# Worked problems in binder design for a flavodoxin-like fold protein from Bacillales

Target, a flavodoxin-like fold domain-containing protein from Bacillales: MNMAKVLYITAHPHDETVSYSMATAKAFIESYKEANPSDEVVHIDLYKENIPHIDADVFAGWGKLQSGAGFDTLSAEEQAKVARLNELSDQFVSADKYVFVSPLWNFSFPPVLKAYIDSVAVAGKTFKYTEQGPVGLLTDKKKLSHPSTWRILL

Starting binder, a minibinder: DEEEEKKKLIEKFAKEIAKRFNSDKPIADSLAIPENDDDGNFAFIYAFSSKTSPSEIIQTLIDMEQQPKEVLEALQ

Predicted starting complex, target first:
Amino acid sequence: MNMAKVLYITAHPHDETVSYSMATAKAFIESYKEANPSDEVVHIDLYKENIPHIDADVFAGWGKLQSGAGFDTLSAEEQAKVARLNELSDQFVSADKYVFVSPLWNFSFPPVLKAYIDSVAVAGKTFKYTEQGPVGLLTDKKKLSHPSTWRILL
Amino acid sequence: DEEEEKKKLIEKFAKEIAKRFNSDKPIADSLAIPENDDDGNFAFIYAFSSKTSPSEIIQTLIDMEQQPKEVLEALQ
């Protein structure tokens, strides 16, 4: 019996009683849990979680570790932020399925989602540099074409 | 009456997300349908199948941030 791990990641300050997208996502997740009772669904609410920014403490902690220092020699703030970033990236890589729920503000997602992406986008762990190879595959993205869902919502 | 119609739309979109979430295909075919929030902003739900690698997920989110207009036009 295979237990899948699902990350349900929300970057919305409002809940399902206010937000239509949060209500839709909640209906989906509840239905998923009912259909897959042995699966683990972890809700990561980015407005309630500690999502460190990559800041001076993080750079200092990383720099010391790269120079061969032991983790226990980092300052308390450096240890906390570095450990939390490692926890987030390890959690991200360990999951089998992912759902993201976010508004778009000023043509981009909220800053807290960017901070989460920064914490999980680790070279050699979560992404690889691919400069010319995927370009041909990007032209197939035009298959994303049907607008009917927006008319239903309005 | 209006409340019941809203519940039907929520259920319809939740089922559509579930269908994409369980797809055997990579993320290029499993795109969540963006929805307006109550405050008039766009919102999106991306559900990634187990066939979508972590690096593809990150690239999809980066692409959405860079070209939201192209994604929205593809949904029209």

All structures and binding outcomes here are computed predictions; none has been measured.

1. Is it true, as a colleague thinks, that the F13Y + A43V variant binds the target more poorly than the starting binder? No, predicted binding is comparable, and the starting binder stays the current lead. Position 13 is in the binder's helix 1 and position 43 in its strand 2. Neither the old nor the new complex is modelled reliably enough to assign contacts, so the result teaches little about either side chain.

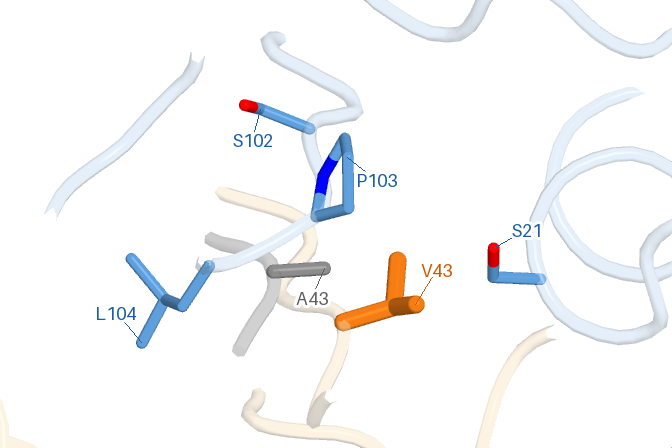
Close-up of A43V with target residues S21, S102, P103 and L104; the old side chain is gray, the new one orange and the target's residues blue. These views use one predicted model apiece and draw its polar contacts as dashes; the description keeps to bonds found in a majority of the models.

2. Tell me what M64A + E65M does to affinity for the target. It raises it by a large margin, according to the prediction, and this variant becomes the current lead. Both residues are in the binder's helix 2. The earlier contacts are unknown, but now A64 rests against the target's F109, while M65 reaches F109, L113 and K114. A plausible reason is that uncharged, flexible methionine suits F109 and L113 better than glutamate does, though the two substitutions are not separated.

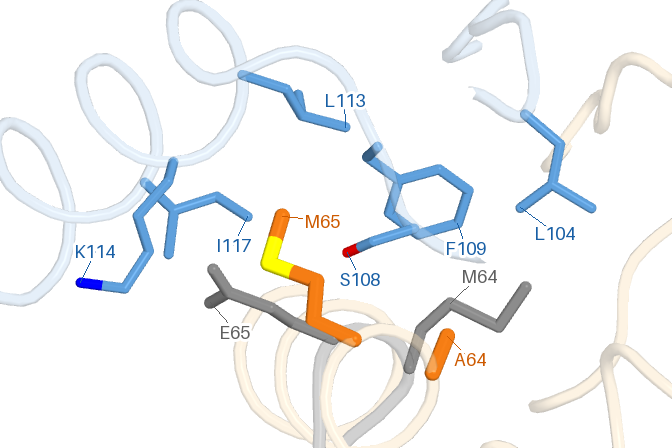
Close-up of E65M and M64A with target residues L104, S108, F109, L113, K114 and I117.

3. Does M65E + Q67E reduce binding to the target? Yes, the predicted loss is large, and the lead is kept. In helix 2, M65 touches the target's F109, L113 and K114; E65 keeps only F109, and the binder shifts its placement. Q67, in the following loop, has no steady target contact before or after substitution. The likely problem is a charged group beside nonpolar F109 and L113, which fits the previous result at position 65.

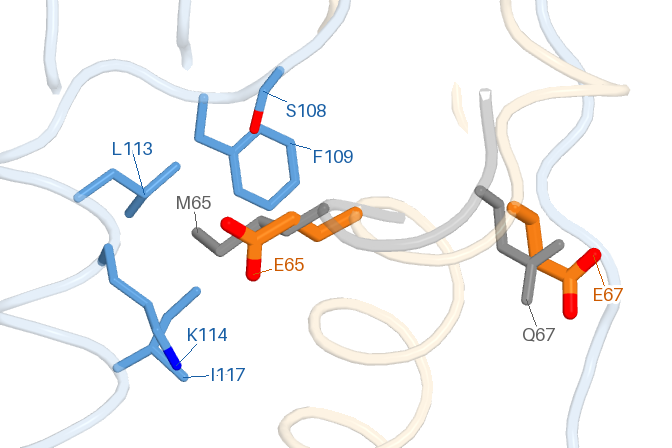
Close-up of M65E and Q67E with target residues S108, F109, L113, K114 and I117.

4. What is the expected binding outcome of F48K + S53M? Probably strongly diminished binding, so the lead does not change. F48, in strand 2, pairs backbone to backbone with the target's Y98 and lays its ring against Y98 and F100. S53, in a loop, only grazes the target's K141. The variant's placement is too uncertain to list new contacts. Exchanging an aromatic ring for a positive charge probably suits Y98 and F100 poorly, but S53M may contribute.

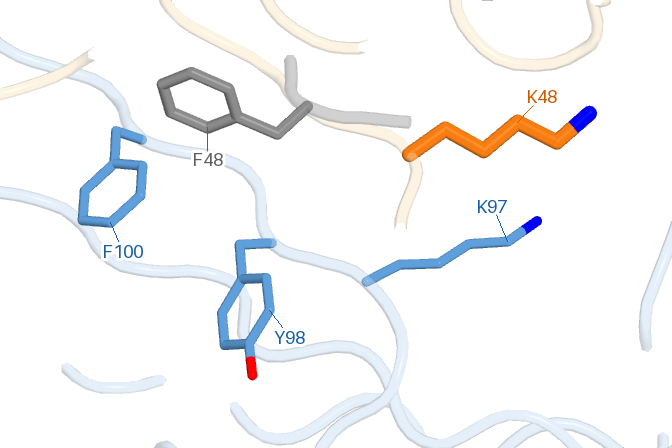
Close-up of F48K with target residues K97, Y98 and F100.

5. In terms of binding, is the A18Q + F21M + F48L + S55V variant an improvement or a regression over the current lead? A regression, and a large one by prediction; the lead stands. On helix 1, A18 sits against the target's F28, and F21 fills a site lined by V6, F28, Y32, K97 and V99. F48 contacts Y98 and F100 from strand 2, while S55 in helix 2 makes only slight contact with T126. No dependable interface is modelled for the variant. Losing two aromatic rings may hurt, but four simultaneous substitutions prevent a firm assignment.

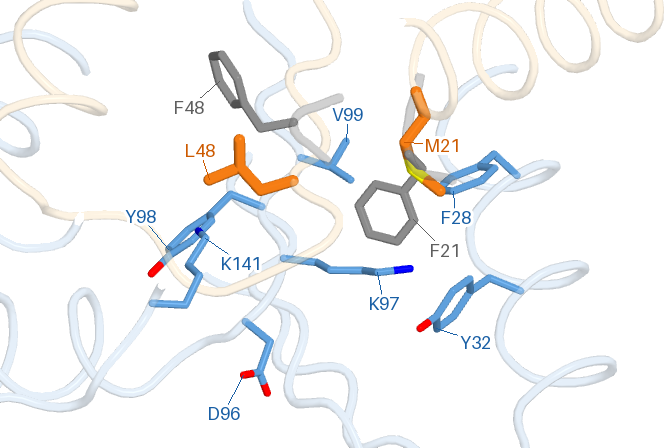
Close-up of F21M and F48L, with the variant laid onto the earlier design's pose, and target residues F28, Y32, D96, K97, Y98, V99 and K141.

6. Verdict on F44L + I57Y? Detrimental, with a large predicted loss, and the lead remains. F44, in strand 2, pairs through its backbone with the target's S102 and covers L104 and F109. I57, in helix 2, lies against F92, Y98 and F100. The variant's contacts cannot be read reliably. The bulkier, more polar tyrosine may fit poorly at position 57, but F44L could equally matter.

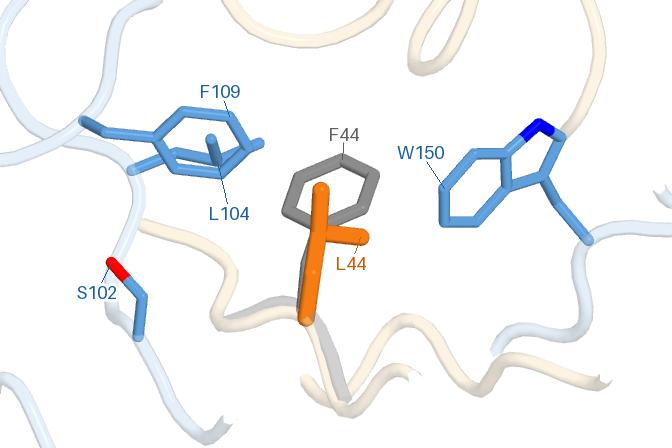
Close-up of F44L with target residues S102, L104, F109 and W150.

7. Is it true, as a colleague suspects, that the E35Y + F44L + A47G + S50D variant binds more poorly than the current lead? Yes, much more poorly by prediction, and it is not carried forward. The binder's loop residue E35 hydrogen-bonds to the target's H12, S19 and S21, and to the backbone of Y20 and S21. F44 covers L104 and F109, A47 lightly meets Y98 and V99, and loop residue S50 touches K97. The new contacts are unresolved. Tyrosine lacks glutamate's charged carboxylate, a likely handicap at position 35, though the other substitutions may share the blame.

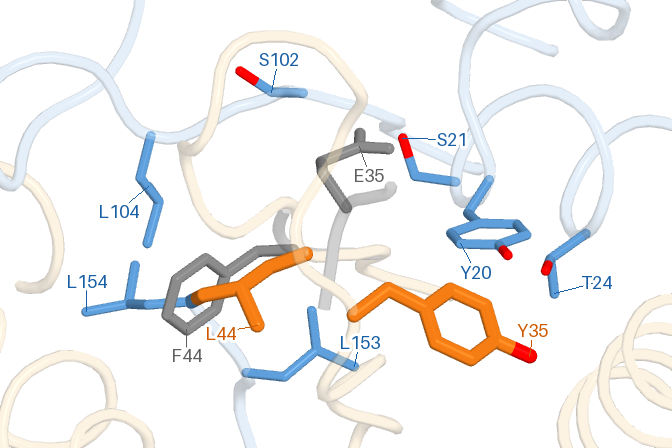
Close-up of E35Y and F44L with target residues Y20, S21, T24, S102, L104, L153 and L154.

8. Tell me what E35D + F44L does to affinity for the target. It lowers it greatly, the prediction says, leaving the lead in place. D35 still hydrogen-bonds to the target's H12, S19 and S21, but loses E35's bonds to the backbone of Y20 and S21. L44 keeps the listed contacts with S102, L104 and F109. The binder also shifts, and its N36 loses a hydrogen bond to the backbone of V18. Aspartate's shorter side chain may explain the reduced reach, but F44L is not cleared.

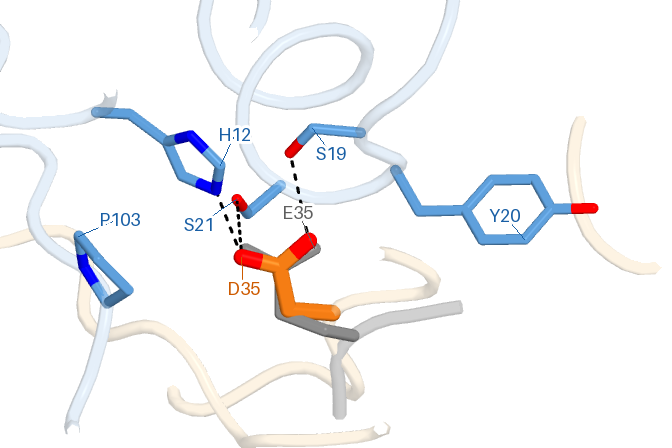
Close-up of E35D with target residues H12, S19, Y20, S21 and P103.

9. Does E35F + I45V reduce binding to the target? Yes, by a wide predicted margin, and the lead is unchanged. F35 gives up all of E35's hydrogen bonds and instead lies against the target's S21 and T24. In strand 2, V45 retains I45's contacts with A25 and V101 and adds S21. The placement shifts, and F44 no longer meets F109. Loss of the charged, hydrogen-bonding group at position 35 is the likelier cause, since V45 keeps its neighbors.

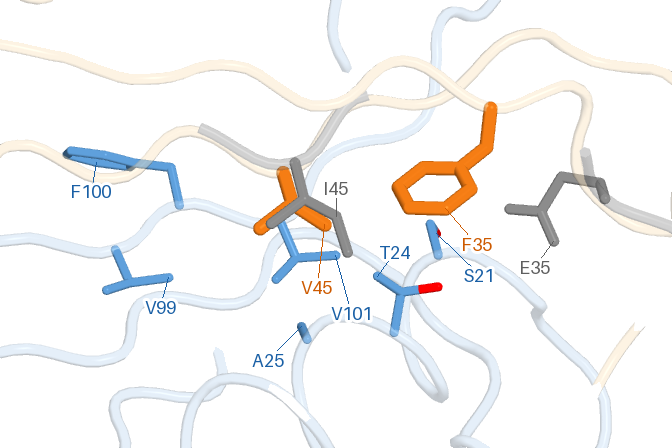
Close-up of E35F and I45V, with the old binder laid onto the new pose, and target residues S21, T24, A25, V99, F100 and V101.

10. What is the expected binding outcome of I10A + A18T + F44D + T52Y? Probably much weaker binding; the lead holds its place. In helix 1, I10 contacts the target's Y20, whereas A10 contacts T24; residue 18 stays against F28. D44 preserves the backbone pairing with S102 and contact with F109, but loses L104. Loop residue 52 has no steady contact either way. A negative charge beside L104 and F109 is a plausible weakness, although I10A also removes nonpolar bulk.

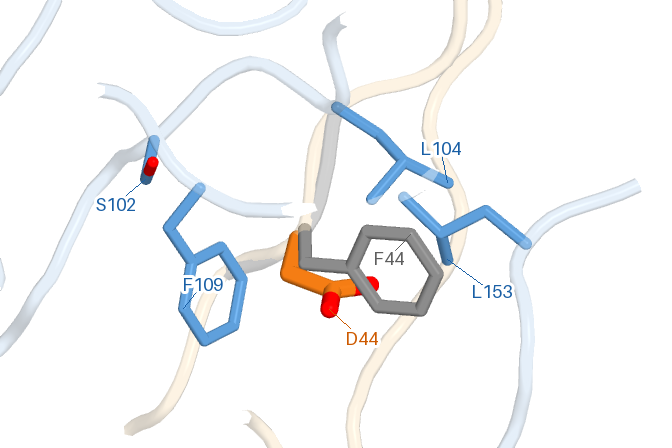
Close-up of F44D with target residues S102, L104, F109 and L153.

11. In terms of binding, is the F13A + A43E + F44K + V71L variant an improvement or a regression? A regression by prediction, and the lead survives. E43 gains hydrogen bonds to the target's H12, S19 and S21, while E35 loses its bonds to H12 and S21. K44 keeps S102 and L104 but loses F109; in helix 3, L71 keeps F107 but loses L104. A13 still contacts T24. The new acid may largely compete with E35 for the same polar partners, offering little net gain.

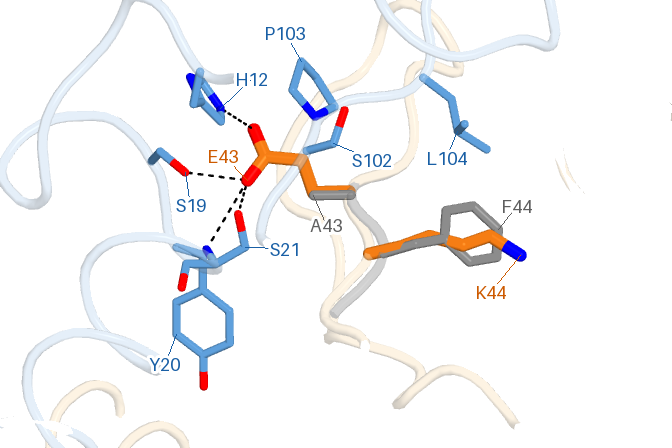
Close-up of A43E and F44K with target residues H12, S19, Y20, S21, S102, P103 and L104.

12. Verdict on A43H + F48Y? Detrimental, with a large predicted drop, so the lead stays. A43 has only light contact with the target's S21, S102, P103 and L104. H43 hydrogen-bonds to H12 and touches P103, but E35 loses its own bond to H12 as the placement shifts. Y48 retains F48's pairing with Y98 and its contacts with Y98 and F100. The larger, polar histidine may disturb E35's network; the contacts at position 48 do not explain the loss.

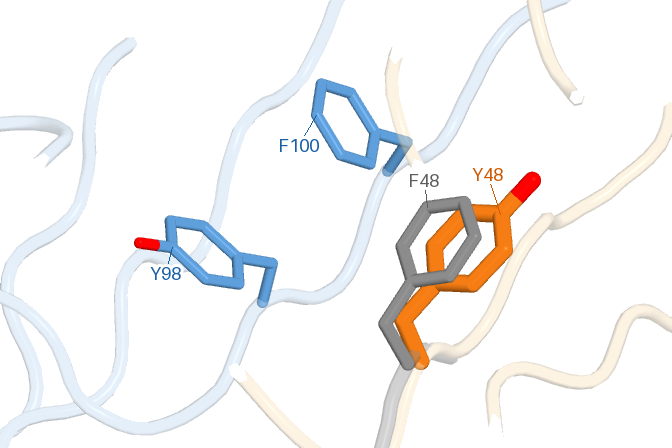
Close-up of F48Y with target residues Y98 and F100.

13. Is it true, as a colleague believes, that the F42Y + S50G variant binds more poorly than the current lead? Yes, the prediction agrees, and the lead is retained. Y42 keeps F42's backbone pairing with the target's L104. G50 has only a faint contact with D96 and K97, where S50 met K97 more firmly. The placement shifts, and V71 loses L104. Glycine's lack of a side chain may weaken the K97 contact, but F42Y cannot be ruled out.

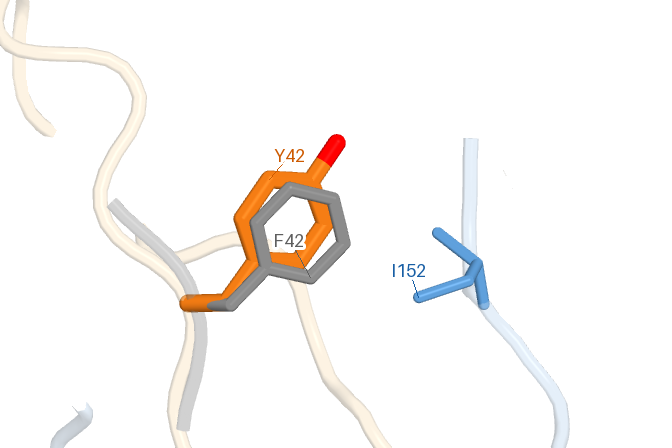
Close-up of F42Y with target residue I152.

14. Tell me what S30N + G40N + F44Y + D63E does to affinity for the target. It raises it, by prediction, and this variant becomes the current lead. Y44 keeps the backbone pairing with the target's S102 and the contacts with L104 and F109. Residues 30 and 40, in loops, and 63, in helix 2, have no steady target contact before or after. Tyrosine preserves the aromatic ring, but the listed contacts do not explain the gain or show which substitution provides it.

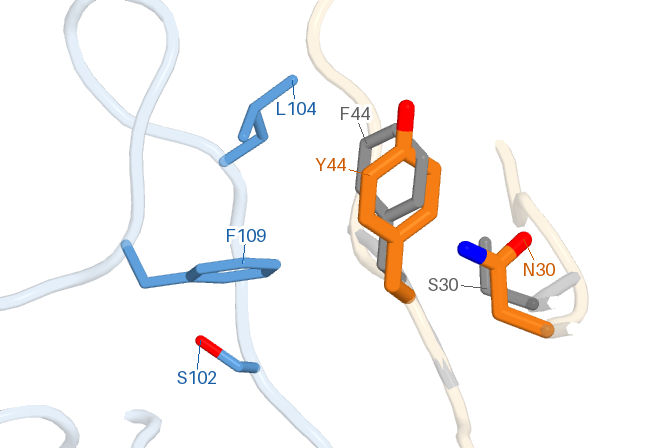
Close-up of F44Y and S30N with target residues S102, L104 and F109.

15. Does S50P + P54I + Q59R + Q76L reduce binding to the target? Yes, it is predicted to, and the lead is not replaced. In helix 2, I54 keeps P54's contact with the target's F92 and adds V93, Y98 and L138. Against that, P50 has only a weak touch on K97 and K141, R59 loses Q59's contact with W150, and I57 loses F92. Residue 76 makes no steady contact. Extra nonpolar contact at position 54 evidently does not offset the rest of the package.

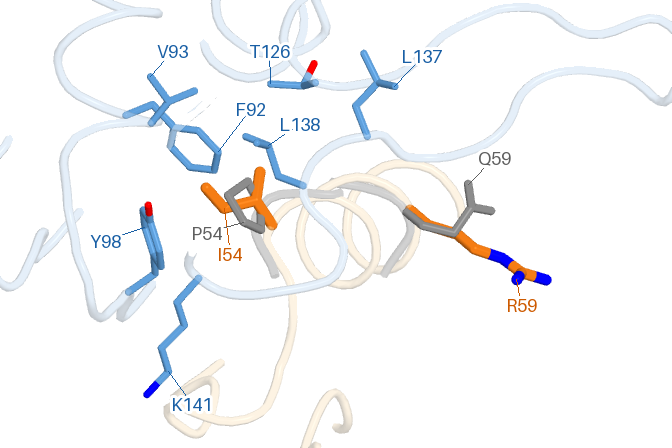
Close-up of P54I and Q59R with target residues F92, V93, Y98, T126, L137, L138 and K141.

16. What is the expected binding outcome of A14G + F48Y? Probably diminished binding, and the lead persists. In helix 1, A14 sits firmly against the target's F28; G14 makes only light contact with T24, A27 and F28. Y48 again keeps F48's contacts with Y98 and F100. The placement shifts, Y44 loses F109 and S50 loses K97. Glycine removes the small nonpolar side chain facing F28, a possible cause, though F48Y is present too.

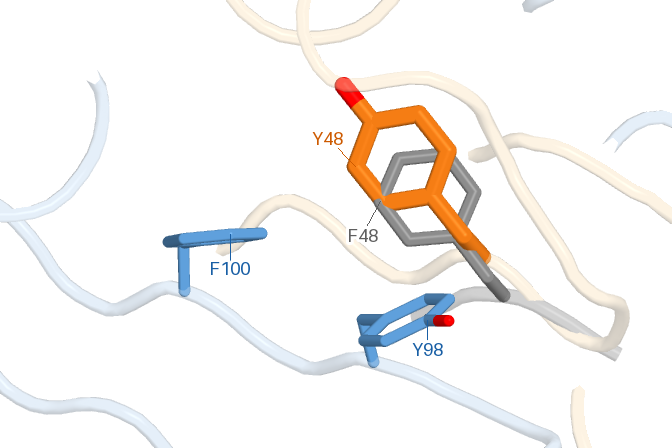
Close-up of F48Y with target residues Y98 and F100.

17. In terms of binding, is the L31V + I57V variant an improvement or a regression over the current lead? An improvement, according to the prediction, so it becomes the lead. V57 keeps I57's contacts with the target's F92, Y98 and F100. V31, in strand 1, has no steady target contact, like L31 before it. The backbone of F21 gains a hydrogen bond to K97, while F13 loses T24. Valine's smaller nonpolar side chain appears compatible with the site, but the contacts do not settle which substitution helps.

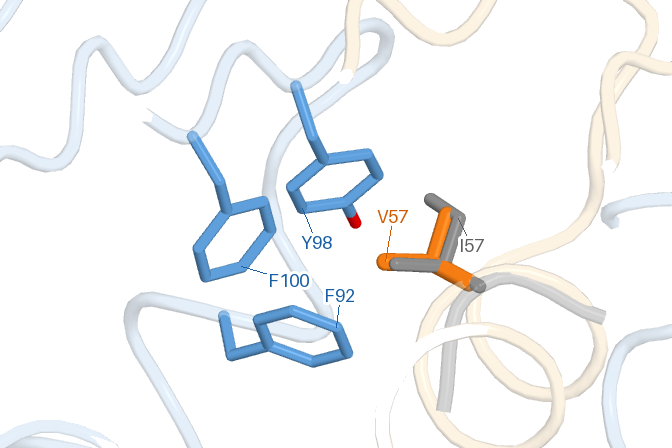
Close-up of I57V with target residues F92, Y98 and F100.

The last variant is the best overall, and is predicted to bind far better than the starting binder. It carries M64A, E65M, S30N, G40N, F44Y, D63E, L31V and I57V.

Best binder: DEEEEKKKLIEKFAKEIAKRFNSDKPIADNVAIPENDDDNNFAYIYAFSSKTSPSEVIQTLIEAMQQPKEVLEALQ

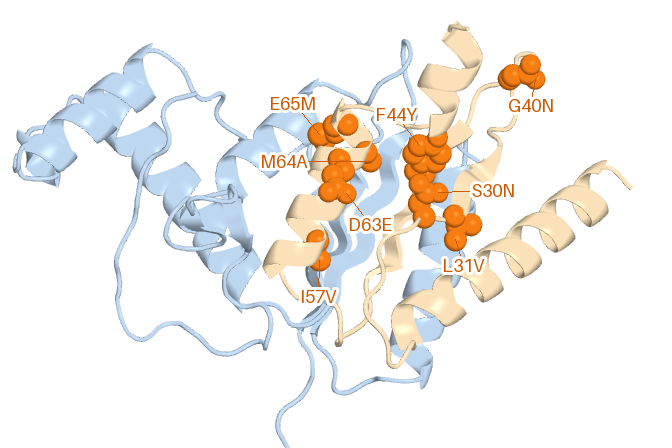
The whole final complex, with the target pale blue, the binder pale orange and the side chains that differ from the start shown as orange spheres.

What does this target want from a binder? The predictions favor a nonpolar helix 2: V57 against the target's F92, Y98 and F100, and M65 against F109, L113 and K114. Glutamate at 65 is best avoided. In strand 2, they favor an aromatic residue at 44, near F109, and phenylalanine at 48, against Y98 and F100. Tyrosine keeps the contacts at 48, but both variants carrying it lose ground alongside other substitutions.

At position 35, glutamate is favored for its hydrogen bonds around H12, S19, Y20 and S21; aspartate, tyrosine and phenylalanine all appear in losing combinations. A small residue at 43 seems prudent, because glutamate or histidine there coincides with disruption of E35's bonds. On helix 1, keep F21 in its largely nonpolar site and alanine at 14 and 18 beside F28. Serine at 50 is the safer choice near K97, since aspartate, glycine and proline occur only in weaker variants. Most of these substitutions were tested in company, so they are guides for the next design, not isolated effects.